The target was thioredoxin-dependent peroxiredoxin.

Target sequence: MNTPTLGQAVPDFQAESTSGGTFRLSQRHGRPLVLYFYPKDSTPGCTQEGQDFRDLYPEFQKLGADIVGVSRDSLKSHERFRCKYGFPFELLSDGDEALCRLFDVIRLKNMYGKQVRGIERSTFLIDAEGRLAAEWRKVSVKGHAEEVLRAVAGLAAKTSA

Starting minibinder: MKAIIKREIEVMREIEKVFGKDERKVERLMKEVEDLMVEAYKNLDDMDEYFDILDKEFEKLLKKNPSLKEYYQRVFDRYEKRIEKLEQ

Co-folded model of the target and the binder:
């Protein structure tokens, strides 16, 4: 399966969501979507990233955009994580790695000779028409949410012309 | 370079010097590696970068002392159990 490429339609997908139902990408067209993949719930980097997106969420909303986080953790883990830190956006449970495979965000790492599979922190901006407008791979958390917000603002400016 | 990474590289070099000569010191240094890995987990934003850097140094260490692979695998296993408890 080919990963989405810039300017092309992102293949439809679905996943269980903290909203209590199924998230389906095709049902969310009409608004830009920030889809961010993070390694694991309740870890320091993933907590900071979620808090950064949370703190900027009103600015994303002003631009008409939504945010959704993805990891392989269970929905129960996501519900605890989201509740504990007050994330105003949905988290998707990708336990079967279907979303991870679609976006090609799993990497094999050698950790002292042991191979470990994990999510490489990545973010994808999907425009209102469902096309991939931007991607960030191997993300460093510091400053990232602000960079993504700037990209969303740039996208909104183009569509208003 | 983050101080935790710098310290762990220093510990790796000390392990190389004493491996095969002072098993009690090797055990103390391996415990320090384990503790540094847990400290890194608690304090660093990017554990991928941490392991990317340290795996390169580990490969150099293994070329000289292949038997150390098993010692580090046991340290990694204990580290995993410890961070699982922190995530609950």

All structures and outcomes here were computed from models of the interface, not measured.

The first trial was F51Y in binder helix 3, where F51 lay against target M111 and Y112. Predicted binding was greatly improved, and the edit was kept. Y51 touched target K109, M111 and V116, while binder M37 and Y50 gained contact with M111, and binder V33 with Y112. The hydroxyl may have favored a ring position that let neighboring side chains pack more closely.

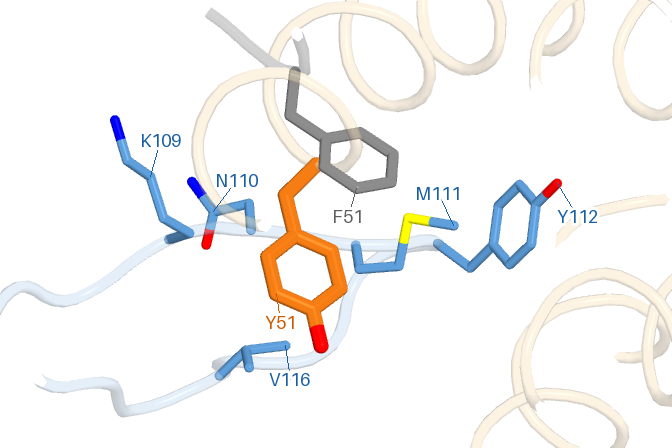
F51Y, with the old side chain gray, the new one orange, and target K109, N110, M111, Y112 and V116 blue. Here and below, any dashes link polar atoms that lie close in one sampled model; some don't hold up in repeat predictions, and the text doesn't count them.

In helix 2, M37L replaced a methionine that touched target M111 and Y112. It scored below the best design so far and was dropped. L37 reached only Y112, and binder Y51 lost target V116. The shorter, branched leucine probably could not span both of methionine's partners.

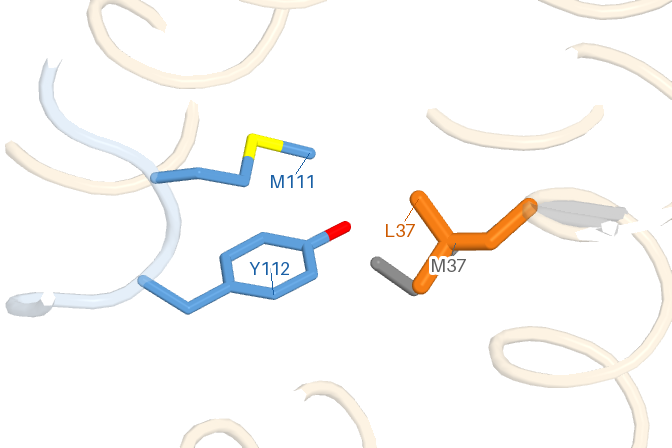
M37L beside target M111 and Y112, with the old binder overlaid on the new pose.

Q73T changed a helix 4 glutamine that rested against target K114. The edit was predicted to boost binding and was carried forward. T73 kept that contact and added a hydrogen bond to the backbone of target Y112, suggesting that its short side chain held a hydroxyl at a suitable distance from the main chain.

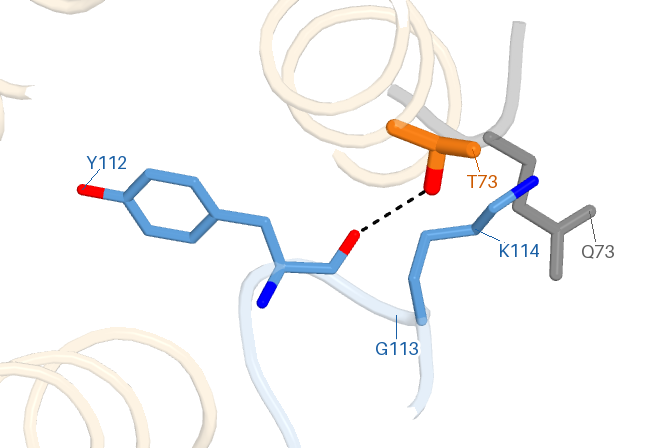
Q73T with target Y112, G113 and K114.

Next door, Y72L replaced a tyrosine that packed against target Y112. Predicted binding fell sharply, so Y72 stayed. L72 still touched Y112, but binder E87 lost its salt bridge to target K40. Leucine may have been a poor substitute for a broad aromatic face, allowing the binder to shift.

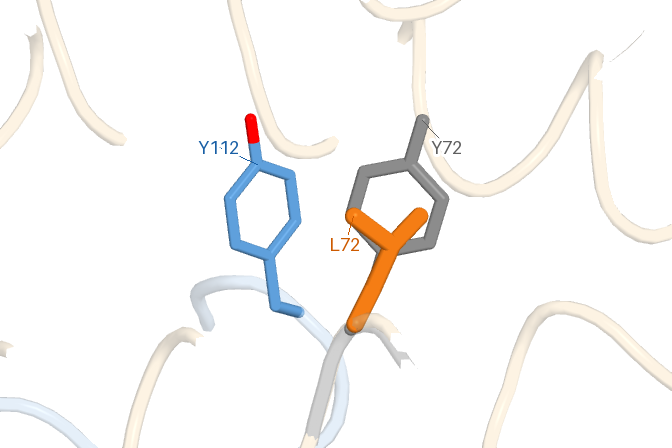
Y72L near target Y112, with the old binder overlaid on the new pose.

D45L altered a binder loop aspartate that touched target G45. It was computed to be favorable and joined the best design so far. L45 covered target P44 as well as G45, and binder L54 gained contact with target Y112, although binder D48 lost a salt bridge to target R107. Proline and glycine offer no charge to pair with, which probably made a nonpolar side chain the better match.

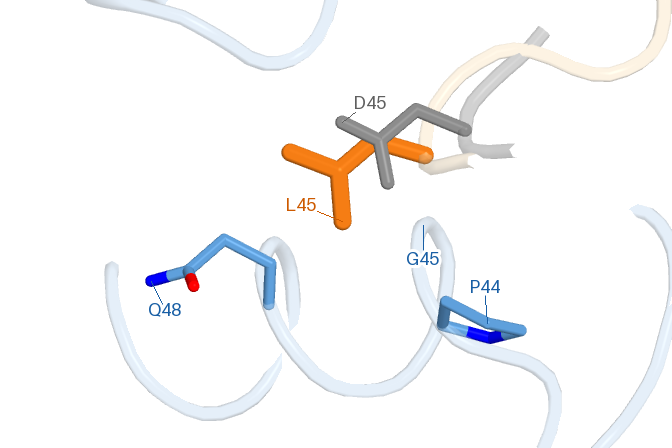
D45L with target P44, G45 and Q48.

M37I was another replacement of the methionine spanning target M111 and Y112. It scored far below the best design so far and was discarded. I37 touched only Y112, and binder V33, Y50 and Y51 lost contact with target Y112, M111 and V116, respectively. Both branched replacements had given up M111, pointing to a need for methionine's length and flexibility.

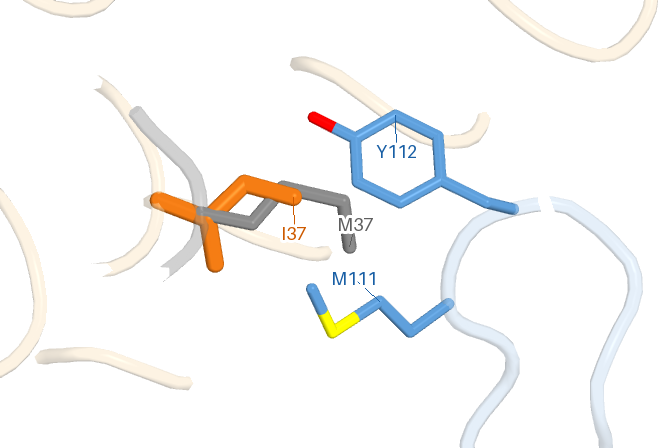
M37I with target M111 and Y112.

Y72F removed the hydroxyl from the binder ring lying against target Y112. Predicted binding was essentially unchanged, and Y72 was retained. F72 maintained the contact, while binder D55 gained a hydrogen bond to the Y112 backbone and binder M37 lost target M111. Taken with Y72L, this suggested that the ring mattered more than its hydroxyl.

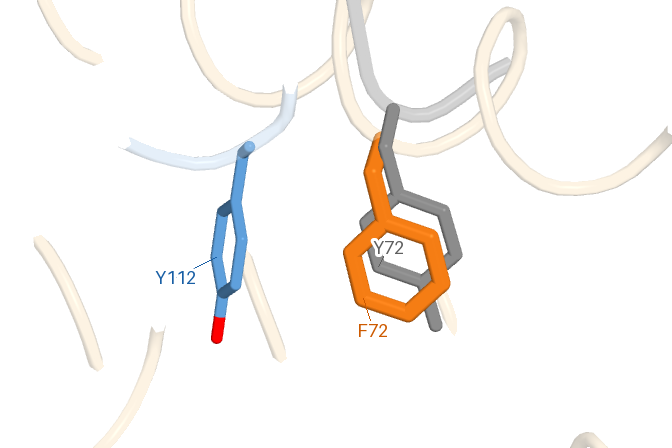
Y72F beside target Y112.

In helix 3, L54I changed a leucine in contact with target M111 and Y112. It scored about level with the best design so far and was not adopted. I54 held both contacts, so an aliphatic side chain of the same size appeared to serve equally well.

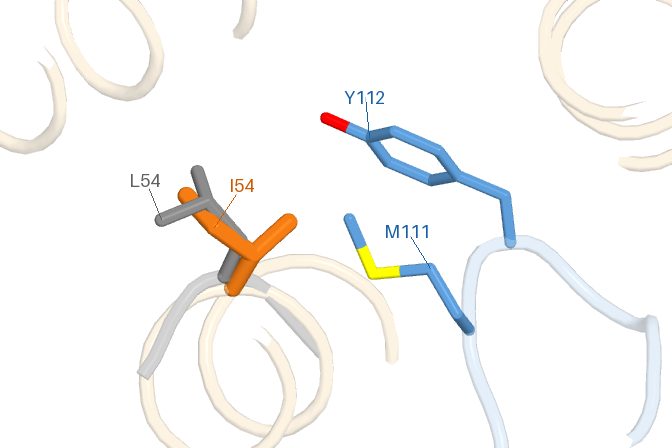
L54I with target M111 and Y112.

L54Y put a tyrosine in place of that same leucine against target M111 and Y112. The edit was predicted to diminish binding greatly and was rejected. Y54 made no consistent target contact, binder V33 lost Y112, and binder M37 lost M111. The larger ring probably did not fit and disturbed the surrounding packing.

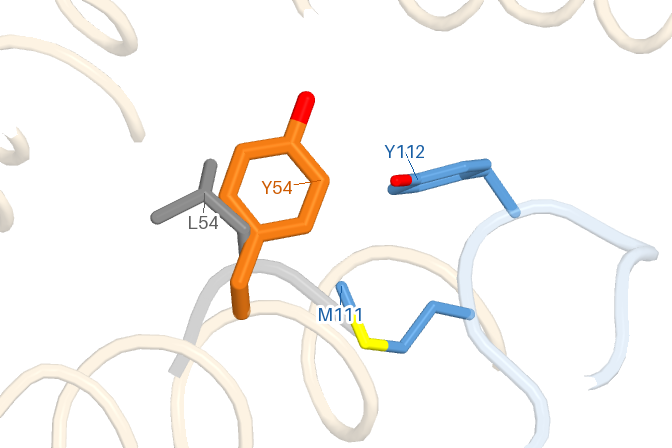
L54Y with target M111 and Y112.

D48Q replaced a helix 3 aspartate that lay against target K109. It was computed to be strongly unfavorable, and D48 remained. Q48 still touched K109, while binder L54 lost target Y112 and binder M12 gained it. Removing a negative charge near the lysine may have been costly, though the contacts alone did not explain so large a drop.

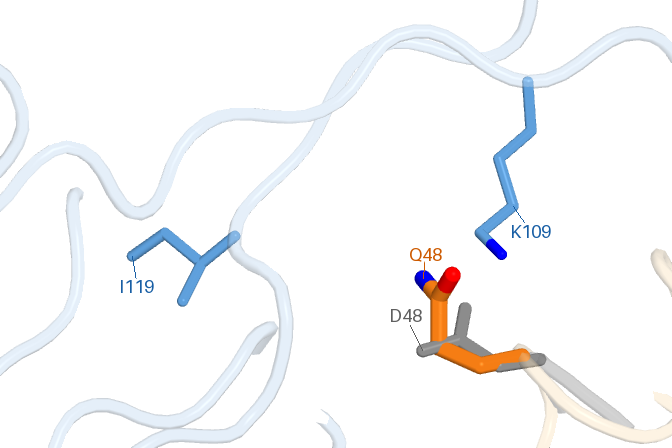
D48Q with target K109 and I119.

Further along helix 3, F58H exchanged a phenylalanine resting on target Y112. Predicted binding was much reduced, and the edit was set aside. H58 still met Y112, but the hydrogen bond from binder T73 to that residue's backbone disappeared. A smaller, more polar ring may have supported the target tyrosine less well.

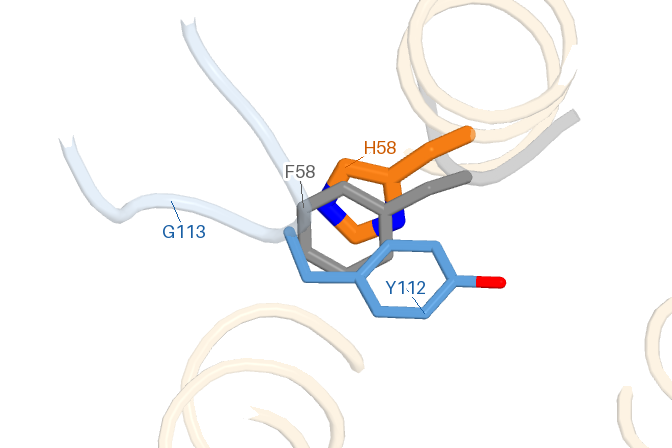
F58H with target Y112 and G113.

L54F again replaced the leucine touching target M111 and Y112. It scored far below the best design so far, so L54 was kept. F54 contacted only Y112, and binder T73 lost its hydrogen bond to the target backbone. Since phenylalanine has no hydroxyl, ring bulk was the likely problem for both aromatic replacements.

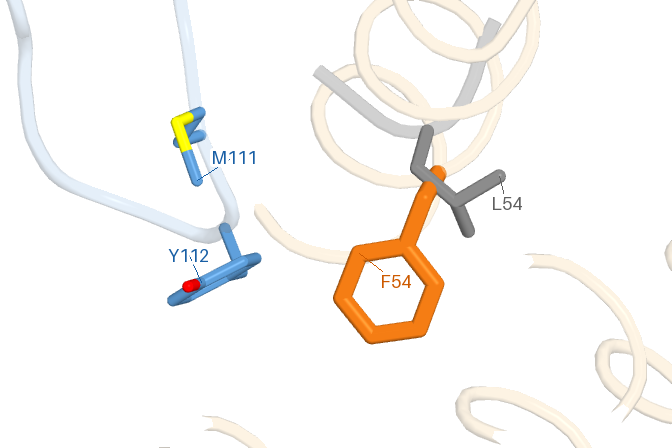
L54F with target M111 and Y112.

In helix 1, E8D shortened a glutamate that was hydrogen-bonded to target Y112. Predicted binding stayed about the same, and the edit was not taken forward. D8 only grazed Y112, but binder M12 packed against that tyrosine and binder D55 bonded to its backbone. The original hydrogen bond was either of little importance or offset by these gains.

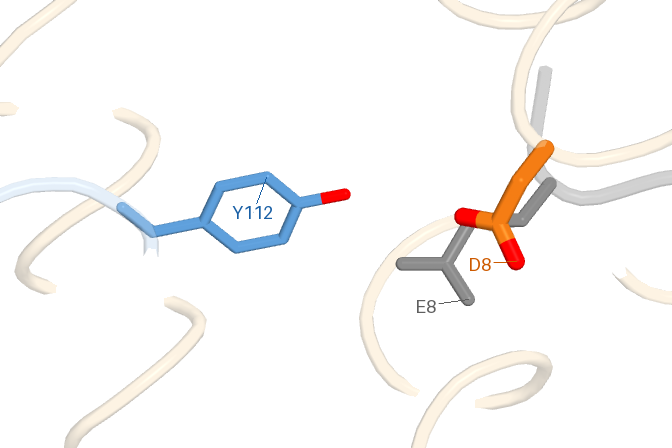
E8D beside target Y112.

E87D shortened the helix 4 glutamate that packed against target K40 and formed a salt bridge with it. The edit was computed to be roughly neutral, and E87 stayed. D87 preserved both interactions, presumably because the flexible lysine could reach either acid.

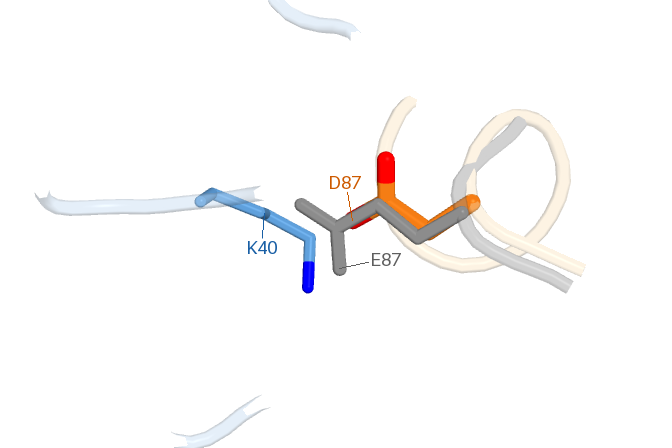
E87D beside target K40.

M12I changed a helix 1 methionine that just brushed target Y112. It was predicted to diminish binding substantially and was dropped. I12 packed against Y112 and the backbone of binder T73 gained a hydrogen bond to its backbone, while binder L54 lost contact with it. These contacts did not readily explain the result, though isoleucine's branching may have strained the helix packing.

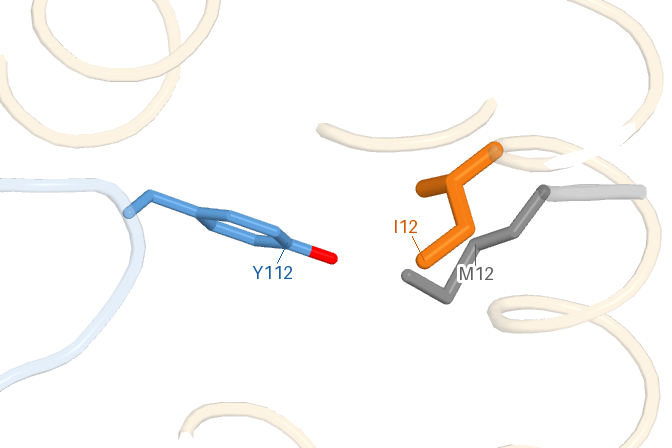
M12I beside target Y112.

D52Y replaced a helix 3 aspartate that formed a salt bridge with target K109. Predicted binding was about unchanged, and D52 was retained. Y52 had no lasting contact with the target, but binder D48 took over the bridge to K109, which probably compensated.

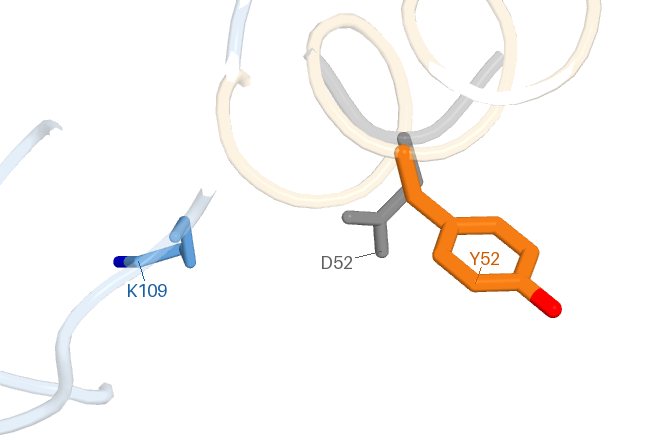
D52Y beside target K109.

The best design overall carried D45L/F51Y/Q73T. It scored far above the starting design, and its interface was predicted with confidence.

Final minibinder: MKAIIKREIEVMREIEKVFGKDERKVERLMKEVEDLMVEAYKNLLDMDEYYDILDKEFEKLLKKNPSLKEYYTRVFDRYEKRIEKLEQ

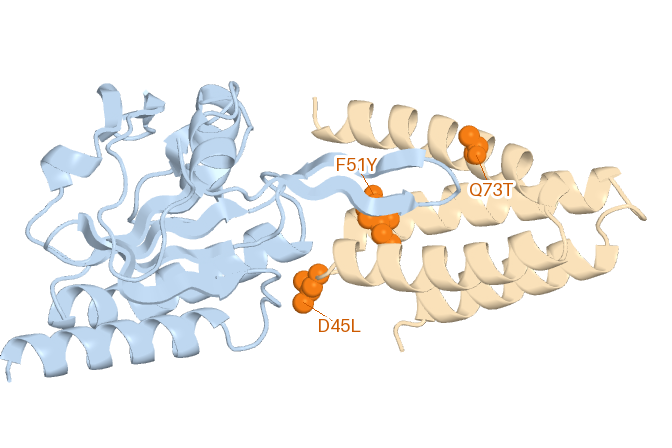
The final complex, with the target pale blue, the binder pale orange and the D45L/F51Y/Q73T side chains as orange spheres.

Above all, the predictions favored a close, largely nonpolar fit around target M111 and Y112. On the binder, that meant tyrosine at 51, flexible methionines at 12 and 37, leucine or isoleucine at 54, phenylalanine at 58, and tyrosine or phenylalanine at 72. Binder F76, never varied, also lay against target M111, K114 and V116. Threonine was favored at binder position 73, where it bonded to the target Y112 backbone, and leucine at 45, where it covered target P44 and G45.

Acidic binder residues faced the target's lysines: D48 and D52 at K109, the untested D77 at K114, and either acid at 87 against K40. Binder positions 8, 52 and 87 tolerated the edits tried. The changes to avoid, by these predictions, were branched side chains at 37, isoleucine at 12, aromatic rings at 54, histidine at 58, loss of the ring at 72, and glutamine in place of the acid at 48.